The site on this Bacteroidota type 11 methyltransferase poses a mixed chemical problem: exposed aromatic rings lie among lysines, small polar side chains and open backbone groups. An antibody Fv must cover the nonpolar patches while finding partners for the polar groups it shields from water. All structures here are computed, and every effect on binding is a prediction drawn from them, not a measurement.

Target sequence: MKTVLVFKTSISKKSHIKTVKPFLNNLITKNEYWNFDLEDCDNILRVETQELKADSICKILNNQGFYCEELY

Starting Fv: VH: DVQLQESGPSLVKPSQTLSLTCSVTGDSSGYLKVSWIRKFPGNRLEYMGYVFYDGDTDYNPSLKSRISITRDTSKNQYYLDLNSVTTEDTATYYCANLPPDYWGQGTLVTVSA VL: DIVLTQSPATLSVTPGNSVSLSCRASQSVSFILHWYQQKSHESPRLLIKFAKQLMSGIPSRFSGSGSGTDFTLSINSVETEDFGMYFCQQSYSDPDTFGGGTKLEIK

Computed backbone of the complex, before any changes:
């Protein structure tokens, strides 16, 4: 069963997404998805996943110098 | 710990190209992004641009016609070229990671005829 | 470009007193604002990232607050080593920009 993990981030522009995209794509499987909502004031990342942990996702962003905090 | 150090000429003539090198040691992550920031006389700081670990760049639009930031993956060195300098480009130049929690010592470059 | 206006330009303080430094953005930068200290003949040092997150090794007398357009750096019980320049910086919108700085000096 898939769940949706939600994160507050400092990803605020398209060049930031370009930076993290290869690492996020390498982390997920073909039936998992991610997207950023840059119109939200918290710069939301949503990840639809079966088994990924929030810490693994935040590590990806933190390694690239971005803020990442799981919501909920 | 990551260490950065700028090197290059301290005096450049107007219309020439300013070329600086940032040498980096201690980066065990392989994810370091290097930025260039300059401080003008009078304490104004200006972000110039950065280069990613994969070679992609993002430049301050005010400099985009004159700036090039590149890297040498084998030497762990990062380069700033600023073309067609004027006396208004006189500043202390820093390289830093991004977010800039590690900074080089800075190098003063004077542009003078 | 987002303009960051720091005030006051100079702040004179007796060691032991507390101070607050202001950074105001011309448009919202969310929480993506950072504070630096620069002493004479030194490189800038990152004190606080993302408005409130104190960097490792920075004394707890430093703190940050604010979001959107109004941000504050607070120093409780200023010590003699705290004198110098303080800059805010936003990395929310291109290009990254810095404030004009506040000079903290001994009264």
């Amino acid at each position: 069963m898939k769940t949706v993990l939600v994160f507050k981030t400092s990803i605020s522009k398209k060049s930031h997404i370009k930076t993290v995209k290869p690492f996020l794509n390498n982390l997920i499987t073909k039936n998992e998805y991610w997207n950023f909502d840059l119109e939200d004031c918290d710069n939301i990342l949503r990840v639809e996943t079966q088994e990924l942990k929030a810490d693994s996702i935040c590590k990806i962003l933190n390694n690239q110098g971005f803020y990442c905090e799981e919501l909920y | 710990d990551v260490q950065l150090q700028e090197s290059g000429p301290s005096l450049v003539k107007p219309s020439q190209t300013l070329s600086l090198t940032c040498s980096v040691t201690g980066d065990s992550s392989g994810y370091l992004k290097v930025s260039w920031i300059r401080k003008f006389p009078g304490n104004r700081l200006e972000y110039m641009g950065y280069v990613f670990y994969d070679g992609d760049t993002d430049y301050n639009p005010s400099l985009k016609s004159r700036i090039s930031i590149t890297r040498d993956t084998s030497k762990n060195q990062y380069y700033l070229d600023l073309n067609s300098v004027t006396t208004e480009d006189t500043a202390t130049y820093y390289c830093a990671n991004l977010p800039p929690d590690y900074w080089g010592q800075g190098t003063l470059v004077t542009v003078s005829a | 470009d987002i303009v960051l206006t720091q005030s006051p330009a100079t702040l004179s303080v007796t060691p032991g007193n507390s101070v607050s430094l202001s950074c105001r953005a011309s448009q919202s930068v969310s929480f993506i604002l950072h504070w630096y200290q620069q002493k004479s003949h030194e490189s800038p040092r990152l004190l606080i990232k993302f408005a409130k997150q104190l960097m490792s090794g920075i004394p707890s007398r430093f703190s940050g607050s604010g979001s959107g357009t109004d941000f504050t750096l607070s120093i409780n019980s200023v010590e003699t080593e705290d004198f110098g320049m303080y800059f805010c910086q936003q990395s929310y919108s291109d290009p990254d920009t810095f404030g004009g700085g506040t000079k903290l000096e001994i009264k």

HC and LC mark the antibody's heavy and light chains, each numbered sequentially. Every design is compared with the parent sequence, the best so far, and its edits carry forward only if it becomes the new parent.

The first design combines HC Tyr53Ser, LC Phe31Asn and LC Ser91Arg, and predicted binding is weaker. No reliable pose emerges. In the parent, HC Tyr53 rests on target Phe23, and LC Phe31 covers target Lys8, Thr9, Ser10 and Tyr67. Small polar replacements probably cannot supply that surface, although the added arginine may also contribute.

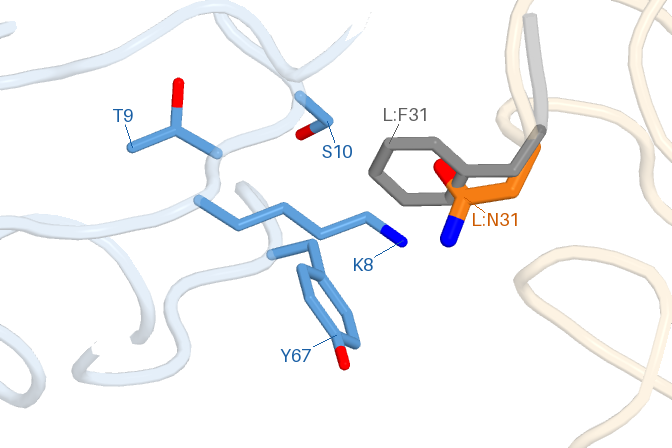
LC Phe31Asn, overlaid on the parent's pose, with the old side chain gray, the new one orange, and target Lys8, Thr9, Ser10 and Tyr67 blue. Throughout, dashed lines are the polar contacts of just the one model drawn; a bond that most other predictions lack is treated as absent in the text.

With HC Pro99Glu, LC Gln53Glu and LC Asp94Glu, the design outperforms in silico and becomes the parent. The longer LC Glu94 keeps the salt bridge to target Lys13 and adds a hydrogen bond to Ser15. HC residue 99 moves from target Gly65 to Phe66, while LC residue 53 still only grazes target Tyr67. New HC packing on target Ser15, Pro22 and Phe23 may help offset lost hydrogen bonds to the Cys41 and Gln64 backbones.

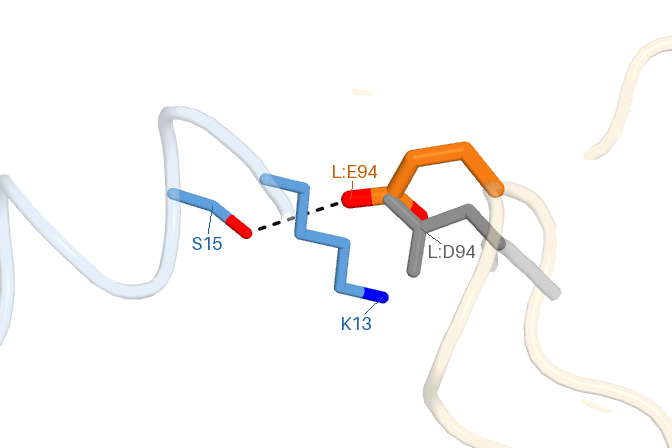
LC Asp94Glu with target Lys13 and Ser15.

Together, LC Phe50Leu, Ser91Tyr and Tyr92Val are predicted to weaken binding greatly. LC Leu50 keeps target Tyr67 but loses Ser10, Gly65 and Phe66, and LC Val92 holds its backbone hydrogen bond to target Ser12 without the packing. LC Tyr91 reaches target His16, Gly65 and Phe66, which apparently does not compensate.

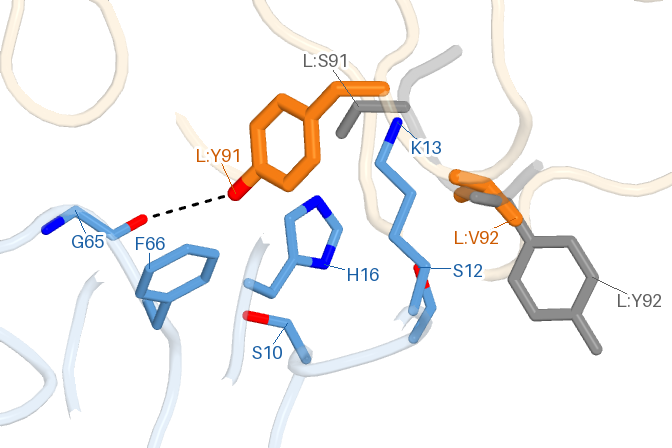
LC Ser91Tyr and Tyr92Val with target Ser10, Ser12, Lys13, His16, Gly65 and Phe66.

The set HC Phe52Tyr, HC Glu99Val and LC Ser93Trp is computed to be highly unfavorable. The complex cannot be modeled with confidence. Previously, HC Phe52 lay against target Ser15, Lys18 and Thr19, HC Glu99 met target Phe66, and LC Ser93 skimmed target Lys13. Crowding by the hydroxyl or the indole is plausible, as is a cost from losing the acid.

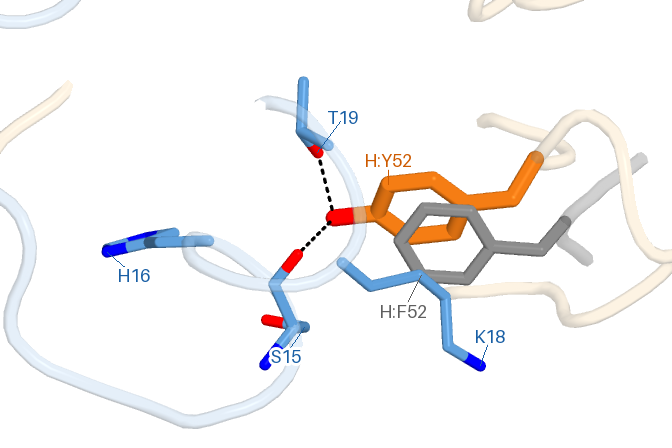
HC Phe52Tyr with target Ser15, His16, Lys18 and Thr19.

A design carrying HC Tyr31Leu, Phe52Gln and Glu99Met underperforms in silico. HC Leu31 still covers target Pro22 and Phe23, but HC Gln52 trades broad ring packing for a hydrogen bond to target Thr19, and HC Met99 leaves target Phe66. The pose shifts, bringing HC Tyr53 onto target Lys18 and Pro22, seemingly without recovering what is lost.

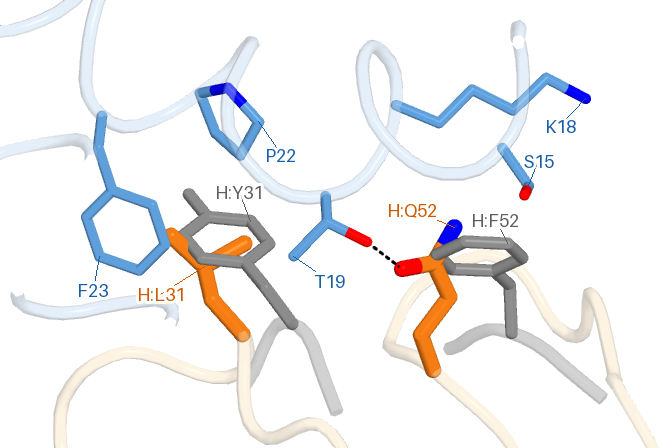
HC Phe52Gln and Tyr31Leu with target Ser15, Lys18, Thr19, Pro22 and Phe23.

Pairing LC Phe50Leu with LC Pro95Tyr is predicted to boost binding, and this becomes the parent. The contacts do not explain the gain. LC Leu50 retains target Ser10 and Tyr67 but releases Gly65 and Phe66, and neither residue at LC position 95 steadily touches the target. The LC Ser93 backbone gains a hydrogen bond to target Lys13, while packing elsewhere recedes. Replacing proline may relax CDR-L3.

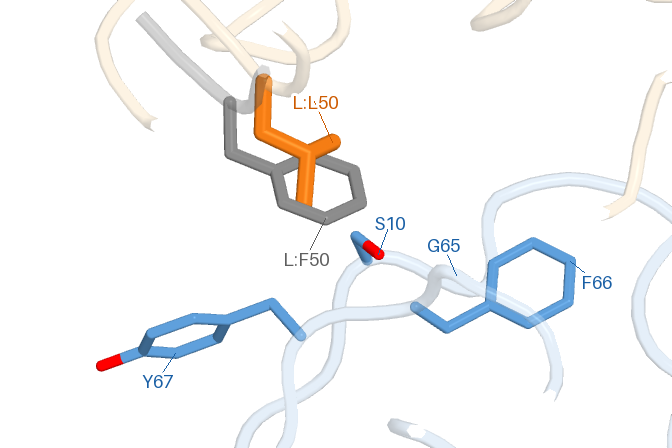
LC Phe50Leu with target Ser10, Gly65, Phe66 and Tyr67.

After LC Ile32Thr and Ser91Val, predicted binding is weaker. The contacts offer no clear cause: LC residue 32 still sits on target Ser10, and the backbone of LC residue 91 still bonds to target Lys13 and His16. Threonine offers less nonpolar surface, and branched valine may suit the loop less well than serine.

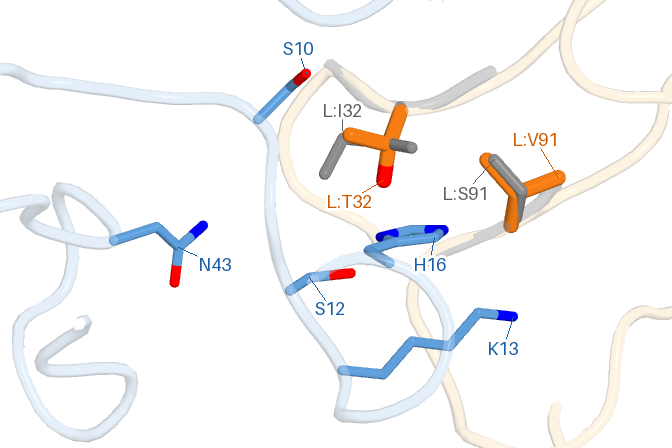
LC Ser91Val and Ile32Thr with target Ser10, Ser12, Lys13, His16 and Asn43.

HC Tyr31Trp, HC Glu99Arg and LC Ile32Lys are together predicted to diminish binding sharply. The docking becomes uncertain. These edits enlarge the ring over target Pro22 and Phe23 and put positive charges where the parent packs against target Phe66 and Ser10. Such charges may be costly to bury, especially against a lysine-bearing site.

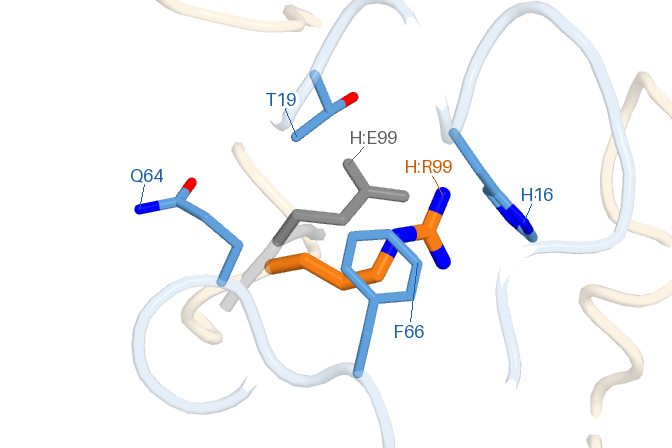
HC Glu99Arg, overlaid on the parent's pose, with target His16, Thr19, Gln64 and Phe66.

The combination of HC Tyr53Asp and LC Leu50Tyr is computed to be unfavorable. HC Asp53 loses the packing on target Lys18 and forms no salt bridge in return. LC Tyr50 adds packing on target Phe66 and hydrogen bonds to Ser10 and the Gly65 backbone, while the LC Ser91 backbone switches from target Lys13 and His16 to Ser12. Extra hydrogen bonds need not repay the cost of removing water from polar groups.

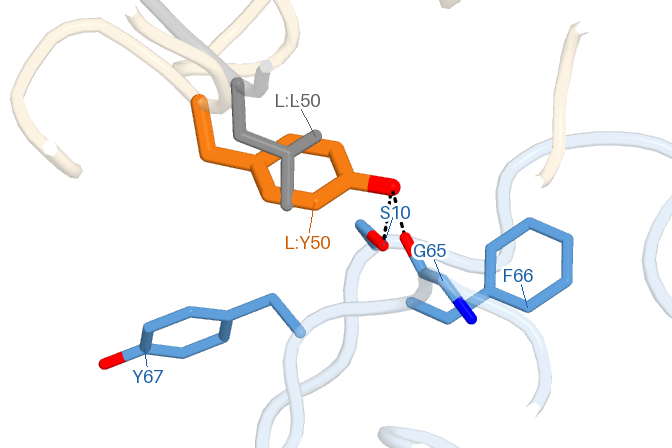
LC Leu50Tyr with target Ser10, Gly65, Phe66 and Tyr67.

HC Tyr31Leu, now joined by HC Phe52Asn, is predicted to weaken binding. The leucine again preserves contact with target Pro22 and Phe23, but HC Asn52 only brushes target Ser15 and Lys18, where the ring had packed. HC Ser29 also leaves target Phe23. Reduced coverage of this helical surface is a likely cause, despite new hydrogen bonds from HC Lys33 and Tyr53.

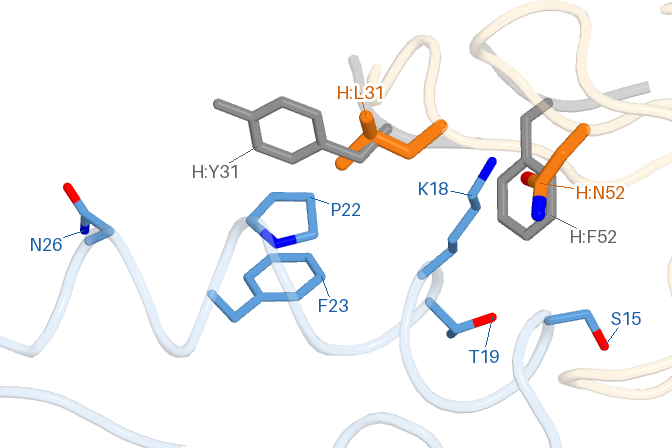
HC Tyr31Leu and Phe52Asn with target Ser15, Lys18, Thr19, Pro22, Phe23 and Asn26.

With HC Lys33His, LC Leu50Asn and LC Glu53Tyr, predicted binding is much weaker. No dependable binding mode is found. HC Lys33 and LC Glu53 had only marginal contacts, with target Ser15 and Tyr67 respectively, whereas LC Leu50 packed on target Ser10 and Tyr67. A small amide may be a poor substitute for that nonpolar surface.

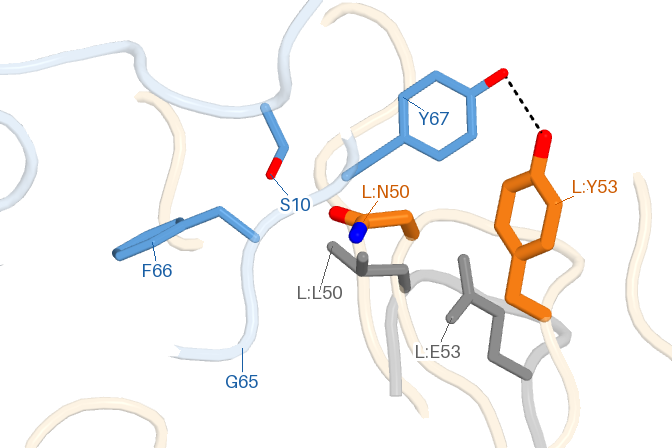
LC Leu50Asn and Glu53Tyr with target Ser10, Gly65, Phe66 and Tyr67.

The design with LC Glu53Phe, Glu94Tyr and Asp96Thr underperforms by a wide margin in silico. Its placement on the target is unresolved. All three edits remove acids, including LC Asp96, the salt-bridge partner of target Lys13, and LC Glu94 beside it. Lost charge complementarity is a reasonable explanation.

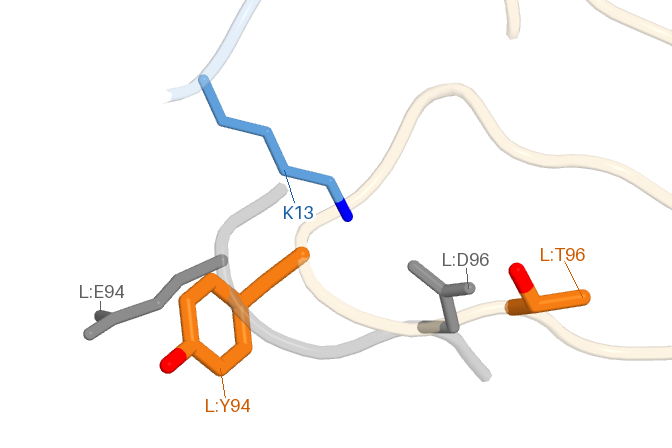
LC Glu94Tyr and Asp96Thr with target Lys13.

HC Pro100Gln, LC Leu50Phe and LC Met55Gln are jointly predicted to strengthen binding, giving a new parent. Where proline made no lasting contact, HC Gln100 donates a hydrogen bond to the target Asn63 backbone and packs on Gln64. The restored LC Phe50 regains target Phe66, and LC Lys49 now bonds to the target Gly65 backbone. LC residue 55 stays out of contact. Fuller engagement of this stretch plausibly outweighs the bonds that the LC Ser91 backbone loses to target Lys13 and His16.

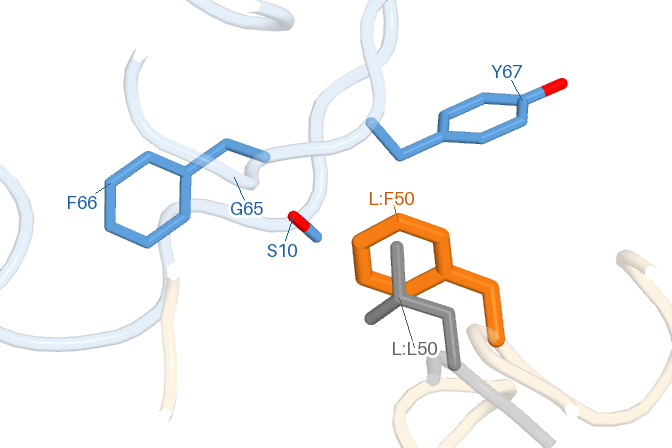
LC Leu50Phe with target Ser10, Gly65, Phe66 and Tyr67.

Introducing HC Tyr50Lys, LC Ser30Ile and LC Ser93Asp is computed to be strongly unfavorable. The model yields no trustworthy pose. In the parent, HC Tyr50 packs on target Ser15, LC Ser30 grazes target Cys41, and LC Ser93 binds target Lys13 through its backbone. Exchanging the ring for a positive charge may be the problem, and a further acid near Lys13 does not rescue the design.

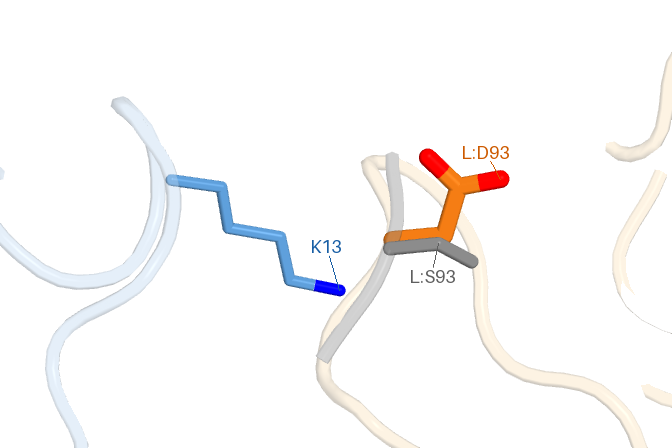
LC Ser93Asp, overlaid on the parent's pose, with target Lys13.

HC Glu99Lys with HC Gln100Tyr makes predicted binding far weaker. HC Lys99 slips from target Phe66 to Gly65, and HC Tyr100 gives up target Asn63 and Gln64. The LC Lys49 bond to target Gly65 also disappears. New interactions with target Lys13 appear not to make up for the charge reversal and the loosened CDR-H3.

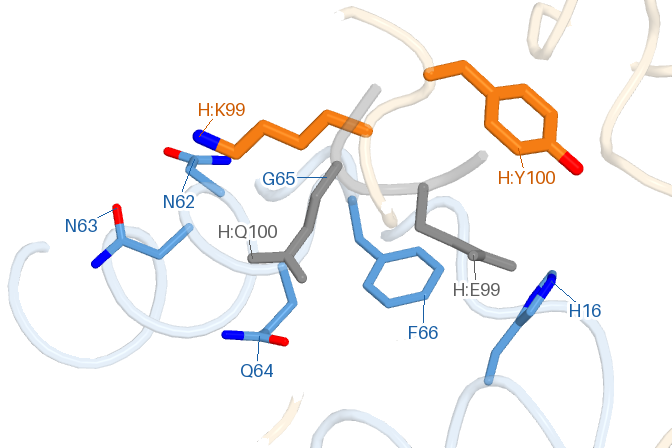
HC Glu99Lys and Gln100Tyr with target His16, Asn62, Asn63, Gln64, Gly65 and Phe66.

Combining HC Tyr31Gln, HC Phe52Ser and LC Phe31Ile is predicted to diminish binding severely. No convincing complex results. The lost rings covered, in order, target Pro22 and Phe23; Ser15, Lys18 and Thr19; and Lys8, Ser10 and Tyr67. Removing all three probably strips too much packing.

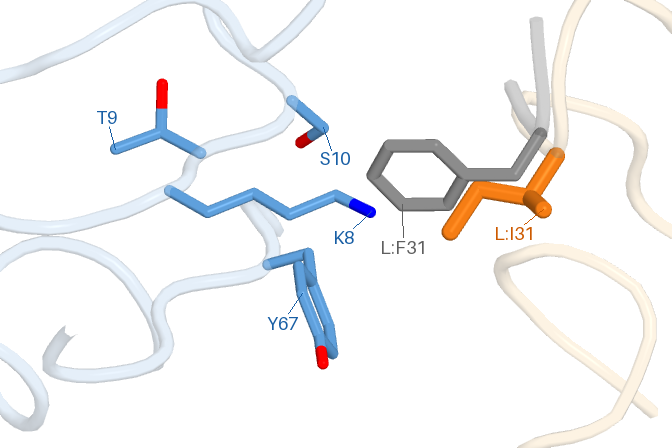
LC Phe31Ile with target Lys8, Thr9, Ser10 and Tyr67.

A design with HC Ser29Arg, HC Phe52Val and LC Ser91Asn greatly underperforms in silico. HC Arg29 largely withdraws from target Phe23, and HC Val52 keeps target Ser15 and Lys18 but misses Thr19. LC Asn91 preserves the backbone bond to target Ser12. HC Lys33 gains a hydrogen bond to target Ser15 but approaches Lys13, so repulsion may compound the thinner packing.

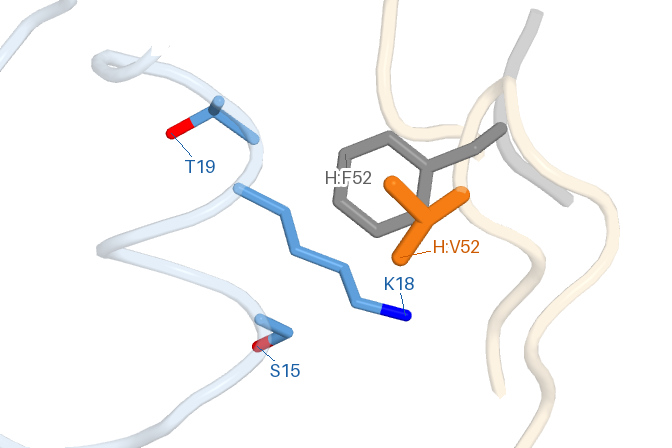
HC Phe52Val with target Ser15, Lys18 and Thr19.

The best design carries HC Pro99Glu and Pro100Gln with LC Gln53Glu, Met55Gln, Asp94Glu and Pro95Tyr. Its interface is modeled confidently, and its predicted binding is far stronger than that of the starting Fv.

Final Fv: VH: DVQLQESGPSLVKPSQTLSLTCSVTGDSSGYLKVSWIRKFPGNRLEYMGYVFYDGDTDYNPSLKSRISITRDTSKNQYYLDLNSVTTEDTATYYCANLEQDYWGQGTLVTVSA VL: DIVLTQSPATLSVTPGNSVSLSCRASQSVSFILHWYQQKSHESPRLLIKFAKELQSGIPSRFSGSGSGTDFTLSINSVETEDFGMYFCQQSYSEYDTFGGGTKLEIK

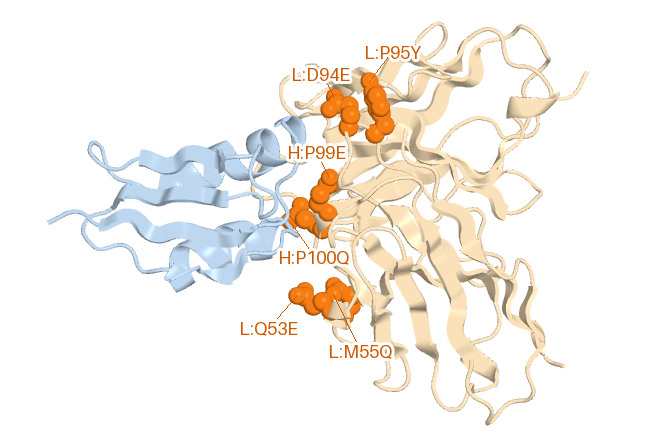
The final complex, with the target pale blue, the antibody pale orange and side chains that differ from the start as orange spheres.

Because no edit is tested alone, preferences at single positions remain inferences. The predictions favor aromatic cover: HC Tyr31 on target Pro22 and Phe23, HC Phe52 on target Ser15, Lys18 and Thr19, and LC Phe31 and Phe50 around target Ser10 and Tyr67, supported by LC Ile32. Leucine is tolerated at LC position 50. They also favor acids facing the lysines, with HC Asp54 and Asp56 at target Lys18 and LC Asp96 at target Lys13. CDR-H3 fares best with Glu99 against target Phe66 and Gln100 bonding to the target Asn63 backbone, while LC residues 91 to 93 offer backbone hydrogen bonds to target Ser12 and Lys13. The predictions disfavor added positive charge, small polar replacements for the packing rings, and side chains larger than serine at LC position 91.